This post follows a 70-residue minibinder as it is edited against a DUF5615 domain-containing protein from Cyanophyceae. Its structures and binding outcomes alike are computed from predicted models, not measured at the bench.

Target sequence: MIRLYLDEDSQDRSLLRALRARNIDAIAVQEPQTEGLIDVEQLRLATKQRRVLYSHNIGDFYQLHTEFIASGEKHSRIALLAQNYSVGEQVRAILEFISNKTAEEMESQLEFLSKYLRS

Starting binder: QELSEEEKKYVKQEAQVAVDAIADAEGDDEKAIETIEKFLRLFKERAEESGNDNLARLFDSLLEALESNQ

Folding the sequences together gives this model.
Amino acid sequence: MIRLYLDEDSQDRSLLRALRARNIDAIAVQEPQTEGLIDVEQLRLATKQRRVLYSHNIGDFYQLHTEFIASGEKHSRIALLAQNYSVGEQVRAILEFISNKTAEEMESQLEFLSKYLRS
Amino acid sequence: QELSEEEKKYVKQEAQVAVDAIADAEGDDEKAIETIEKFLRLFKERAEESGNDNLARLFDSLLEALESNQ
């Protein structure tokens, strides 16, 4: 089963609680780590823990993904969703993502979860 | 598969241009995806025109991955 790492900007308490109520293994970066961790460090931490990084910061993580591919550095996957969705919509998109993807070894992929909300 | 340091620097610079355009798109996923696709096509085209096969292949693979996730 896919496990999640919510980045600093996506760690909404209501979202985290809703995911855990559905037995989804999700963690968030907590103080004091948030002050010292930049996006690359968050992605590497999520990768070390074999977690998909979930973020609302499309531009920064797309840039980071491109740089990882260019350098040959692997990551465990990035899942992106813009900030304009409700907690319920985020949970629905995440549940569809998890049900449509298997847990795999590190697979340097970046996915937009909005596709799970369009249908 | 690993790019040279100059190629990595070029990738970082081109990605920043796309990121700046995404910031102007007000956080709309579909607009962000369209913007990324347009810049990847441009970057691939310029790499092909310059004869830089490593960069062209990288941008093509990123474009293919983006399109398959839609």

The starting design is a bundle of three helices, and it sits across two neighboring parts of the target. Binder helices 1 and 3 lie against the target's helical stretch from Ile58 to Ser71. On helix 1, Val19 and Ile22 meet the target's Gly59, Ala15 and Val19 meet Gln63, Lys12 meets Glu67, Val11 meets Ala70 and Lys8 meets Ser71. Leu3, in the loop before that helix, also touches Ala70. On helix 3, Leu58 rests on Ile69 and Ala70, and Leu62 on Thr66. Binder helix 2 brings Ile36 to the target's Tyr62, Ile33 to Phe112, and Asp29 to the Ala82 backbone and Tyr85. Near the binder's C-terminus, Leu66 covers the target's Phe112 while Asn69 hydrogen-bonds along the strand edge at Leu110. This is the first working design.

What happens if helix 3 gets a much larger aromatic, with a change at the C-terminal tail too: Leu58→Trp + Gln70→His? Predicted affinity decreases sharply, and the working design stays. Leu58 had a snug place on the target's Ile69 and Ala70, while Gln70 only grazed Arg118. The mutant has no reliable modelled placement, so its new contacts can't be read. Tryptophan's bulk may be too much for the space Leu58 filled, but the two edits came together and neither can be blamed alone.

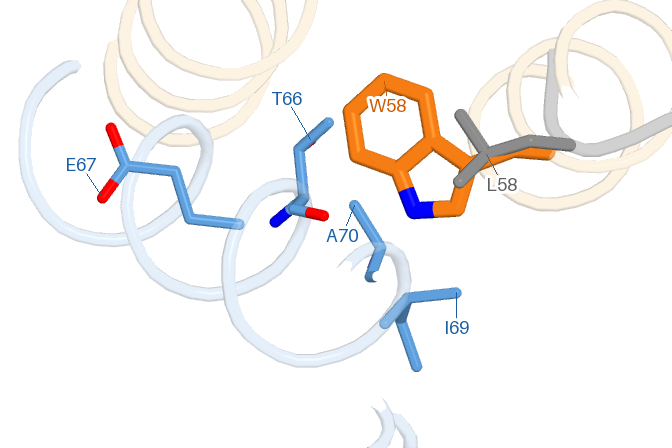
Leu58→Trp laid onto the starting design's pose, with the old side chain gray, the new one orange and the target's Thr66, Glu67, Ile69 and Ala70 blue. Only one of the repeated predictions is pictured each time, with dashes for its possible hydrogen bonds; the text follows the consensus of the predictions, so the two can differ.

Can the loop before helix 1 use an aromatic, through Leu3→Phe? Predicted affinity is essentially unchanged, so the edit is not kept. Leu3 touches the target's Ala70, and Phe3 does the same. Leu58 loses its own contact with Ala70, at no visible cost. One greasy side chain probably does much the same job as the other here.

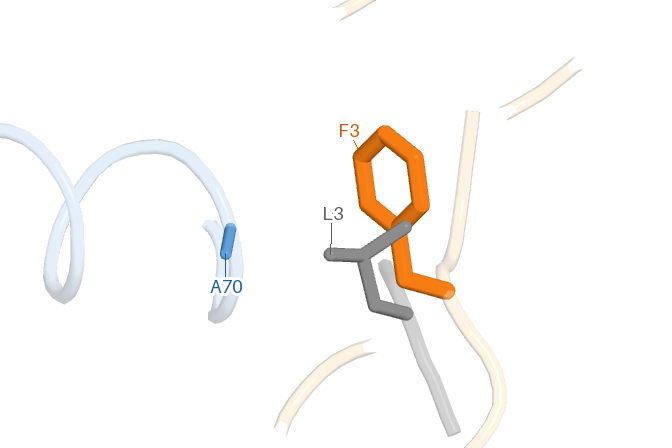
Leu3→Phe beside the target's Ala70.

Would a ring with a hydroxyl serve near the end of helix 3, alongside a greasier tail, in Leu66→Tyr + Gln70→Met? The predicted effect is neutral, and the working design stands. Leu66 covers the target's Phe112; Tyr66 keeps that contact and adds Tyr62. Met70 grazes Arg118 just as Gln70 did. Around them, the Asn69 backbone gains a hydrogen bond to Arg118, but its side chain loses the one to the Leu110 backbone, and Asp29 loses its hydrogen bond to Tyr85. Gains and losses may simply offset each other.

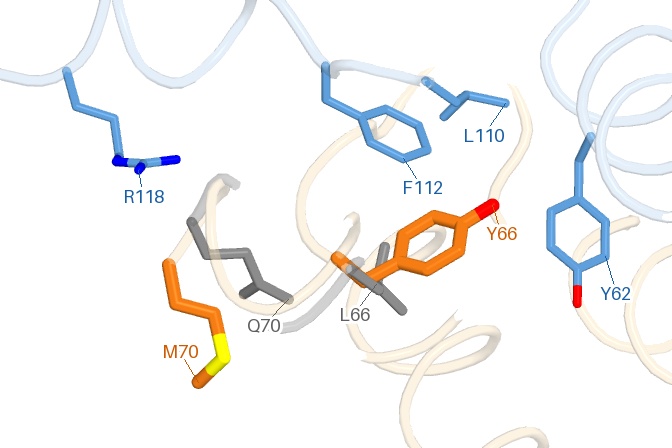
Leu66→Tyr + Gln70→Met, with the target's Tyr62, Leu110, Phe112 and Arg118.

What if two polar or charged residues become methionine, one on helix 1 and one in the loop leading to helix 2: Gln16→Met + Glu26→Met? Predicted affinity drops by a large margin, and both edits are dropped. Gln16 had only a light touch on the target's Gln63, and Glu26 had no lasting contact at all. The mutant's modelled pose can't be trusted, and the old contacts are too slight to explain so large a fall. The cause stays open, as does each edit's share.

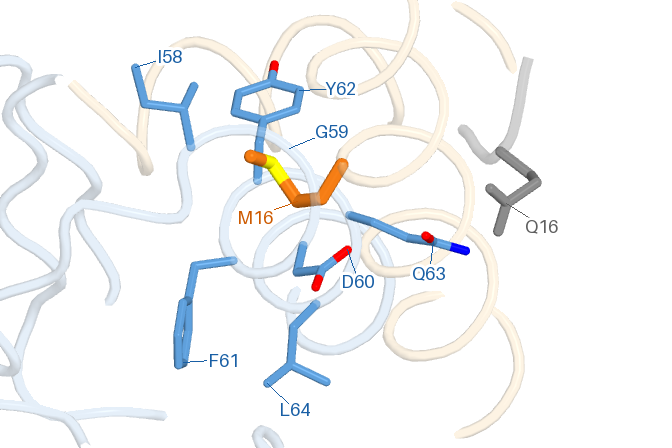
Gln16→Met laid onto the starting design's pose, with the target's Ile58, Gly59, Asp60, Phe61, Tyr62, Gln63 and Leu64.

How does Leu66→Tyr do without any change at the tail? Predicted affinity again stays about level, and leucine remains. Tyr66 still covers the target's Phe112. Over on helix 1, Ala15 and Val19 lose their contacts with Gln63, and Ile22 loses Gly59, yet the prediction barely moves. Tyrosine is both aromatic and partly greasy, which probably lets it stand in for leucine against a phenylalanine.

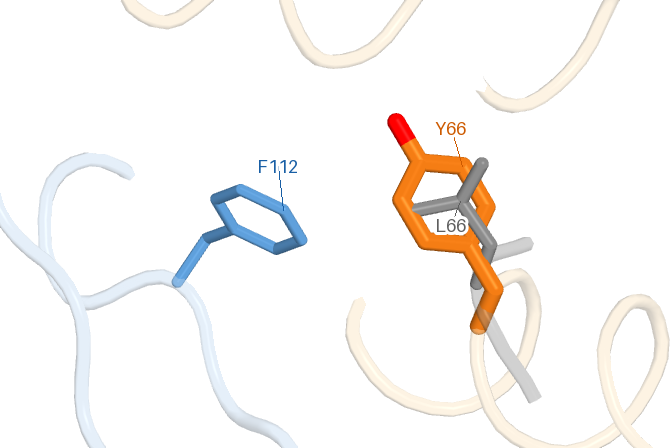
Leu66→Tyr beside the target's Phe112.

Does branching matter on helix 2, if Ile36→Leu is paired with Glu2→Asn in the N-terminal loop? The predicted effect is close to nil, so neither edit is carried forward. Ile36 rests on the target's Tyr62; Leu36 keeps that and also reaches Phe112. Residue 2 has no lasting contact before or after. Ile22 loses Gly59. Isoleucine and leucine are similar in size and greasiness, which likely explains the even result.

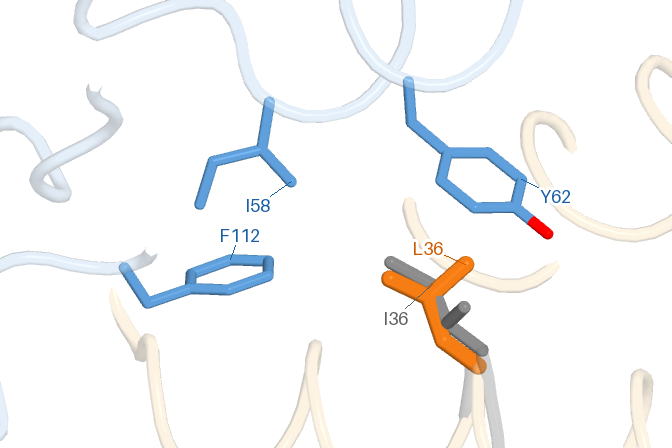
Ile36→Leu near the target's Ile58, Tyr62 and Phe112.

Can the far end of helix 1 accept a polar side chain, in Ile22→Gln? Predicted affinity decreases, and isoleucine stays. Ile22 had rested on the target's Gly59, whereas the mutant has no dependable pose from which to read a replacement contact. That contact also vanished in mutants that held level, so its loss alone is a poor explanation. More likely, a polar amide is ill suited to a spot that holds a greasy side chain.

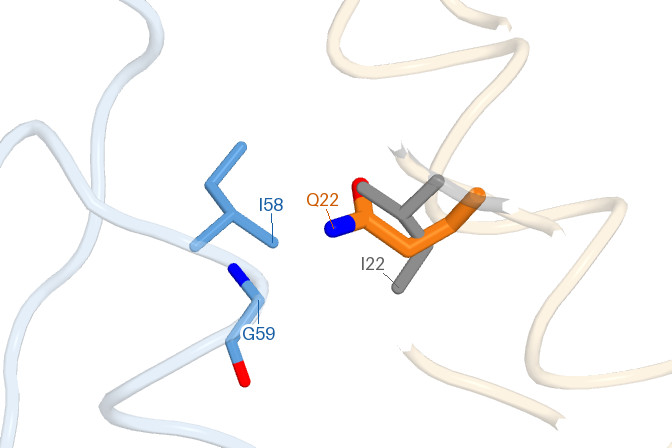
Ile22→Gln beside the target's Ile58 and Gly59.

What do two neighboring changes do in the middle of helix 1: Val11→Pro + Lys12→Val? The predicted effect is strongly negative, and both are rejected. Val11 had met the target's Ala70 and Lys12 its Glu67; the mutant's pose is too uncertain to show what follows. Proline tends to disrupt a helix, and Val12 gives up a positive charge near an acidic residue. Either could contribute, and this pair can't separate them.

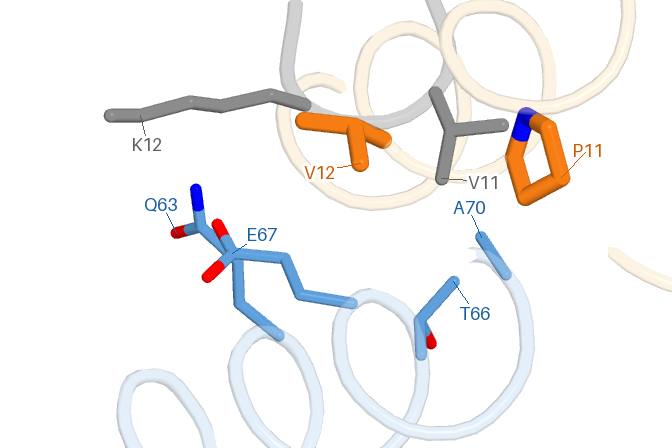
Val11→Pro + Lys12→Val, with the target's Gln63, Thr66, Glu67 and Ala70.

Could an idle position on helix 3 be put to work, with Ala65→Glu? Predicted affinity increases, and Glu65 joins the working design. Ala65 had no lasting contact with the target. Glu65 rests on His65 and Leu110, and its side chain hydrogen-bonds to both His65 and the Leu110 backbone. A longer, acidic side chain probably suits this polar edge, where alanine had nothing to offer.

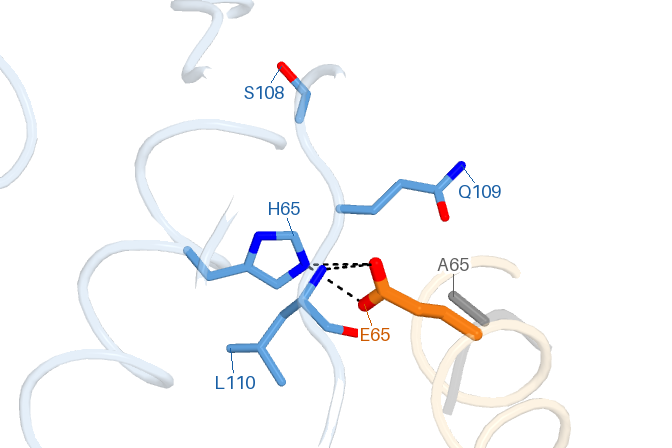
Ala65→Glu with the target's His65, Ser108, Gln109 and Leu110.

With Glu65 in place, can its neighbor carry a positive charge, as in Leu66→Lys? Predicted affinity falls, and the edit is discarded. Leu66 had covered the target's Phe112, but Lys66 makes no lasting contact. Glu65 and Asn69 pick up contacts with Gln109, and the Asn69 backbone bonds to Lys115, without making up the difference. A charged side chain is likely a poor substitute for a greasy one against phenylalanine.

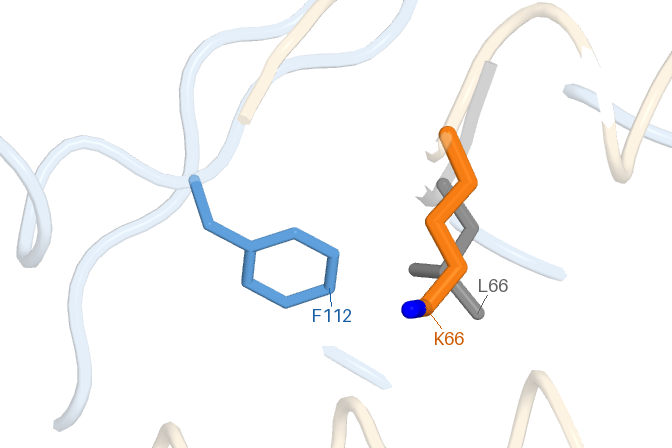
Leu66→Lys beside the target's Phe112.

What about removing a charge near the start of helix 1, through Lys8→Val? Predicted affinity increases, and Val8 is carried forward with Glu65. Lys8 had lain against the target's Ser71; Val8 keeps that contact and adds Ala70. A compact, greasy side chain probably matches the small alanine better than a charged one does.

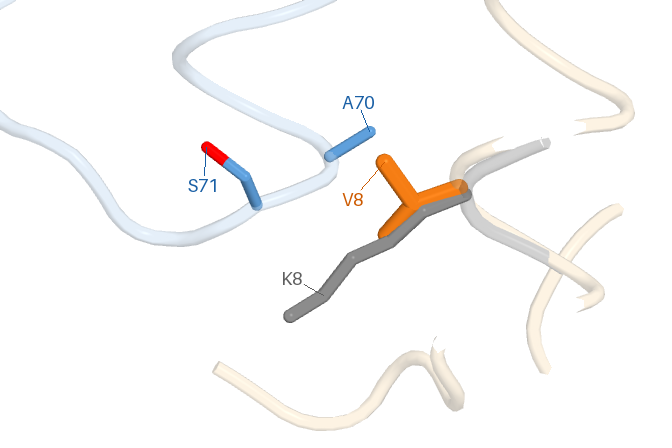
Lys8→Val with the target's Ala70 and Ser71.

Can the C-terminal tail reach the target with an aromatic, Gln70→Tyr? Predicted affinity hardly changes, and glutamine stays. Gln70 has no lasting contact in this working design, and Tyr70 only brushes Arg118. Meanwhile Asn69 loses its side-chain hydrogen bond to the Leu110 backbone. So faint a new touch probably adds little.

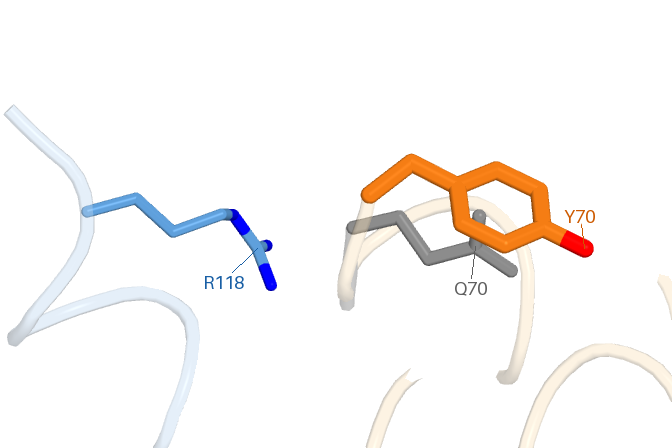
Gln70→Tyr beside the target's Arg118.

Does the loop before helix 1 need to be greasy, or will Leu3→Asn do? Predicted affinity decreases heavily, and leucine is kept. Leu3 had touched the target's Ala70, but Asn3 holds no lasting contact. The whole pose shifts, and Gln16 loses its hydrogen bond to Gln63. A polar side chain is probably a bad match for alanine, though the shift makes it hard to pin the full drop on one contact.

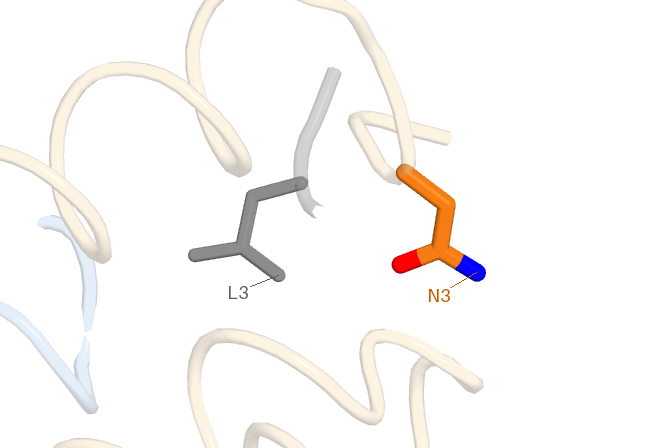
Leu3→Asn, with the old binder laid onto the new pose and no target residue near enough to be drawn.

What if that loop residue stays greasy but branches differently, while a loop acid near helix 2 goes: Leu3→Ile + Asp28→Val? The predicted effect is again strongly negative, and neither edit is adopted. Leu3 had its contact with the target's Ala70, and Asp28 a faint one with Ala82. No trustworthy pose emerges for the mutant, so the contacts don't say why it fails, or which edit matters more.

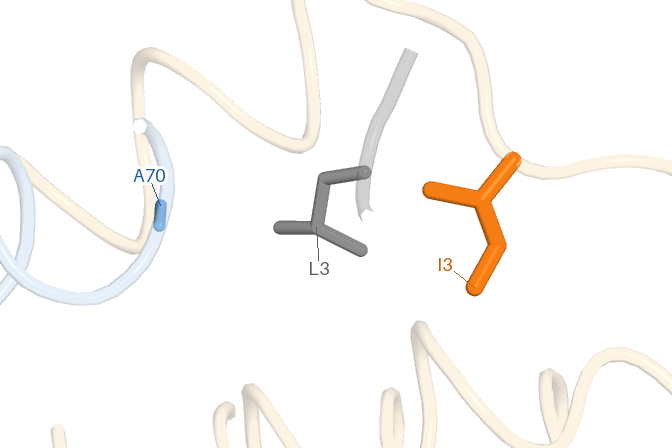
Leu3→Ile laid onto the working design's pose, with the target's Ala70.

Can helices 1 and 3 both fill out, with Ala15→Ile + Leu58→Phe? Predicted affinity increases, and both edits join Glu65 and Val8 in the working design. Ala15 had touched only the target's Gln63; Ile15 spans Tyr62, Gln63 and Thr66. Phe58 keeps leucine's contacts with Ile69 and Ala70. The Lys12 backbone also gains a hydrogen bond to Gln63, while Val11, Ile22 and Ile36 each lose a contact. The larger Ile15 plausibly helps by covering more of the target, but the pair doesn't reveal how the credit divides.

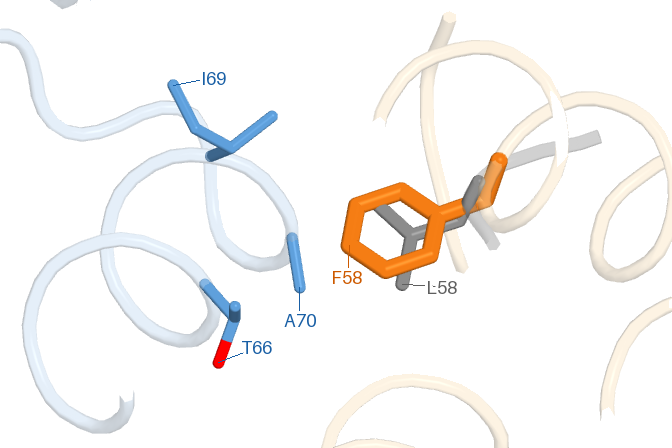
Leu58→Phe with the target's Thr66, Ile69 and Ala70.

In this fuller interface, does Ile36→Leu on helix 2 count for more by itself? The predicted effect is negligible, and isoleucine stays. Both side chains rest on the target's Tyr62, and Ile22 loses a contact with Ile58. As before, the two are probably too alike to separate.

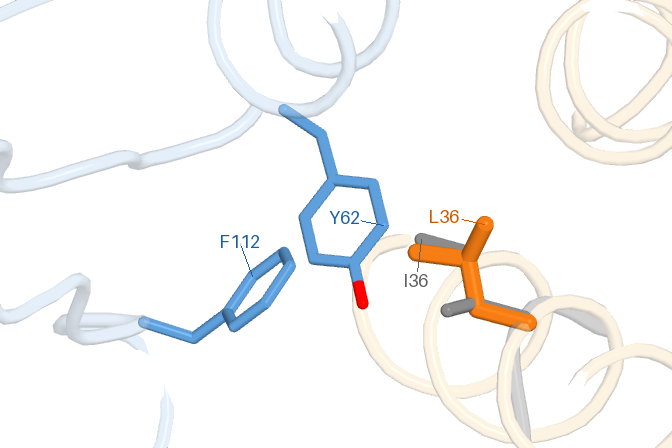
Ile36→Leu near the target's Tyr62 and Phe112.

Is there room to enlarge a small residue earlier on helix 2, with Ala32→Val? Predicted affinity is about the same, so alanine remains. Ala32 sits against the target's Ile58, while Val32 only skims Ile58 and Phe112, and Ile22 again loses Ile58. The added bulk apparently buys no firmer contact.

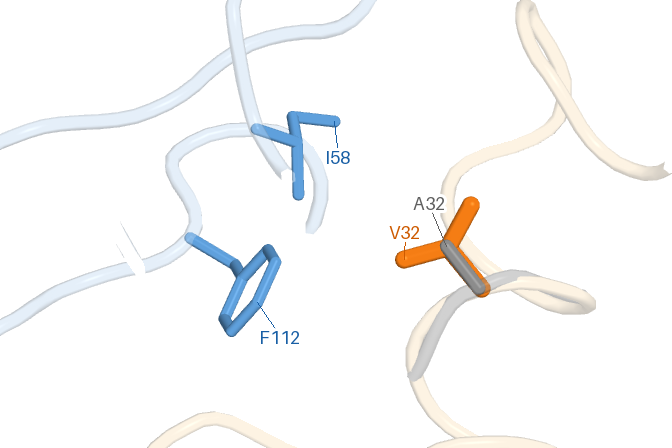
Ala32→Val with the target's Ile58 and Phe112.

The best design is therefore the working design carrying Lys8→Val, Ala15→Ile, Leu58→Phe and Ala65→Glu. Its predicted affinity is far higher than the starting design's, and its modelled interface is confident.

Final binder: QELSEEEVKYVKQEIQVAVDAIADAEGDDEKAIETIEKFLRLFKERAEESGNDNLARFFDSLLEELESNQ

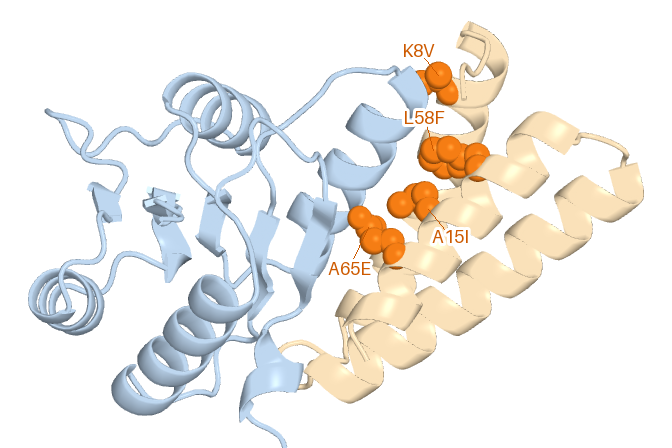
The whole final complex, with the target pale blue, the binder pale orange and the side chains that differ from the start shown as orange spheres.

What does this target want from a binder? Along its helical stretch from Ile58 to Ser71, the predictions favor greasy side chains sized to fit. Position 3 accepts leucine or phenylalanine but not asparagine; isoleucine was tried only alongside another edit, so it remains unsettled. Valine at 8 is favored over lysine, and isoleucine at 22 over glutamine. Isoleucine at 15 and phenylalanine at 58 look good as a pair, while tryptophan at 58 is a risk, though it too was tested in company.

Around the target's Phe112, position 66 needs leucine or tyrosine rather than lysine. Position 36 takes isoleucine or leucine equally well, and alanine at 32 gains nothing from becoming valine. Beside His65 and the Leu110 backbone, the preference flips to a side chain that can hydrogen-bond, and glutamate at 65 fills that role. Asp29 and Asn69 make similar polar contacts in the final model, with the Ala82 backbone and the strand edge, but neither was varied.

The things to avoid are polar or charged side chains where the target offers a greasy surface and, with less certainty, proline within helix 1. The tail at position 70 seems to matter little: methionine brought no clear gain in company, and tyrosine none alone.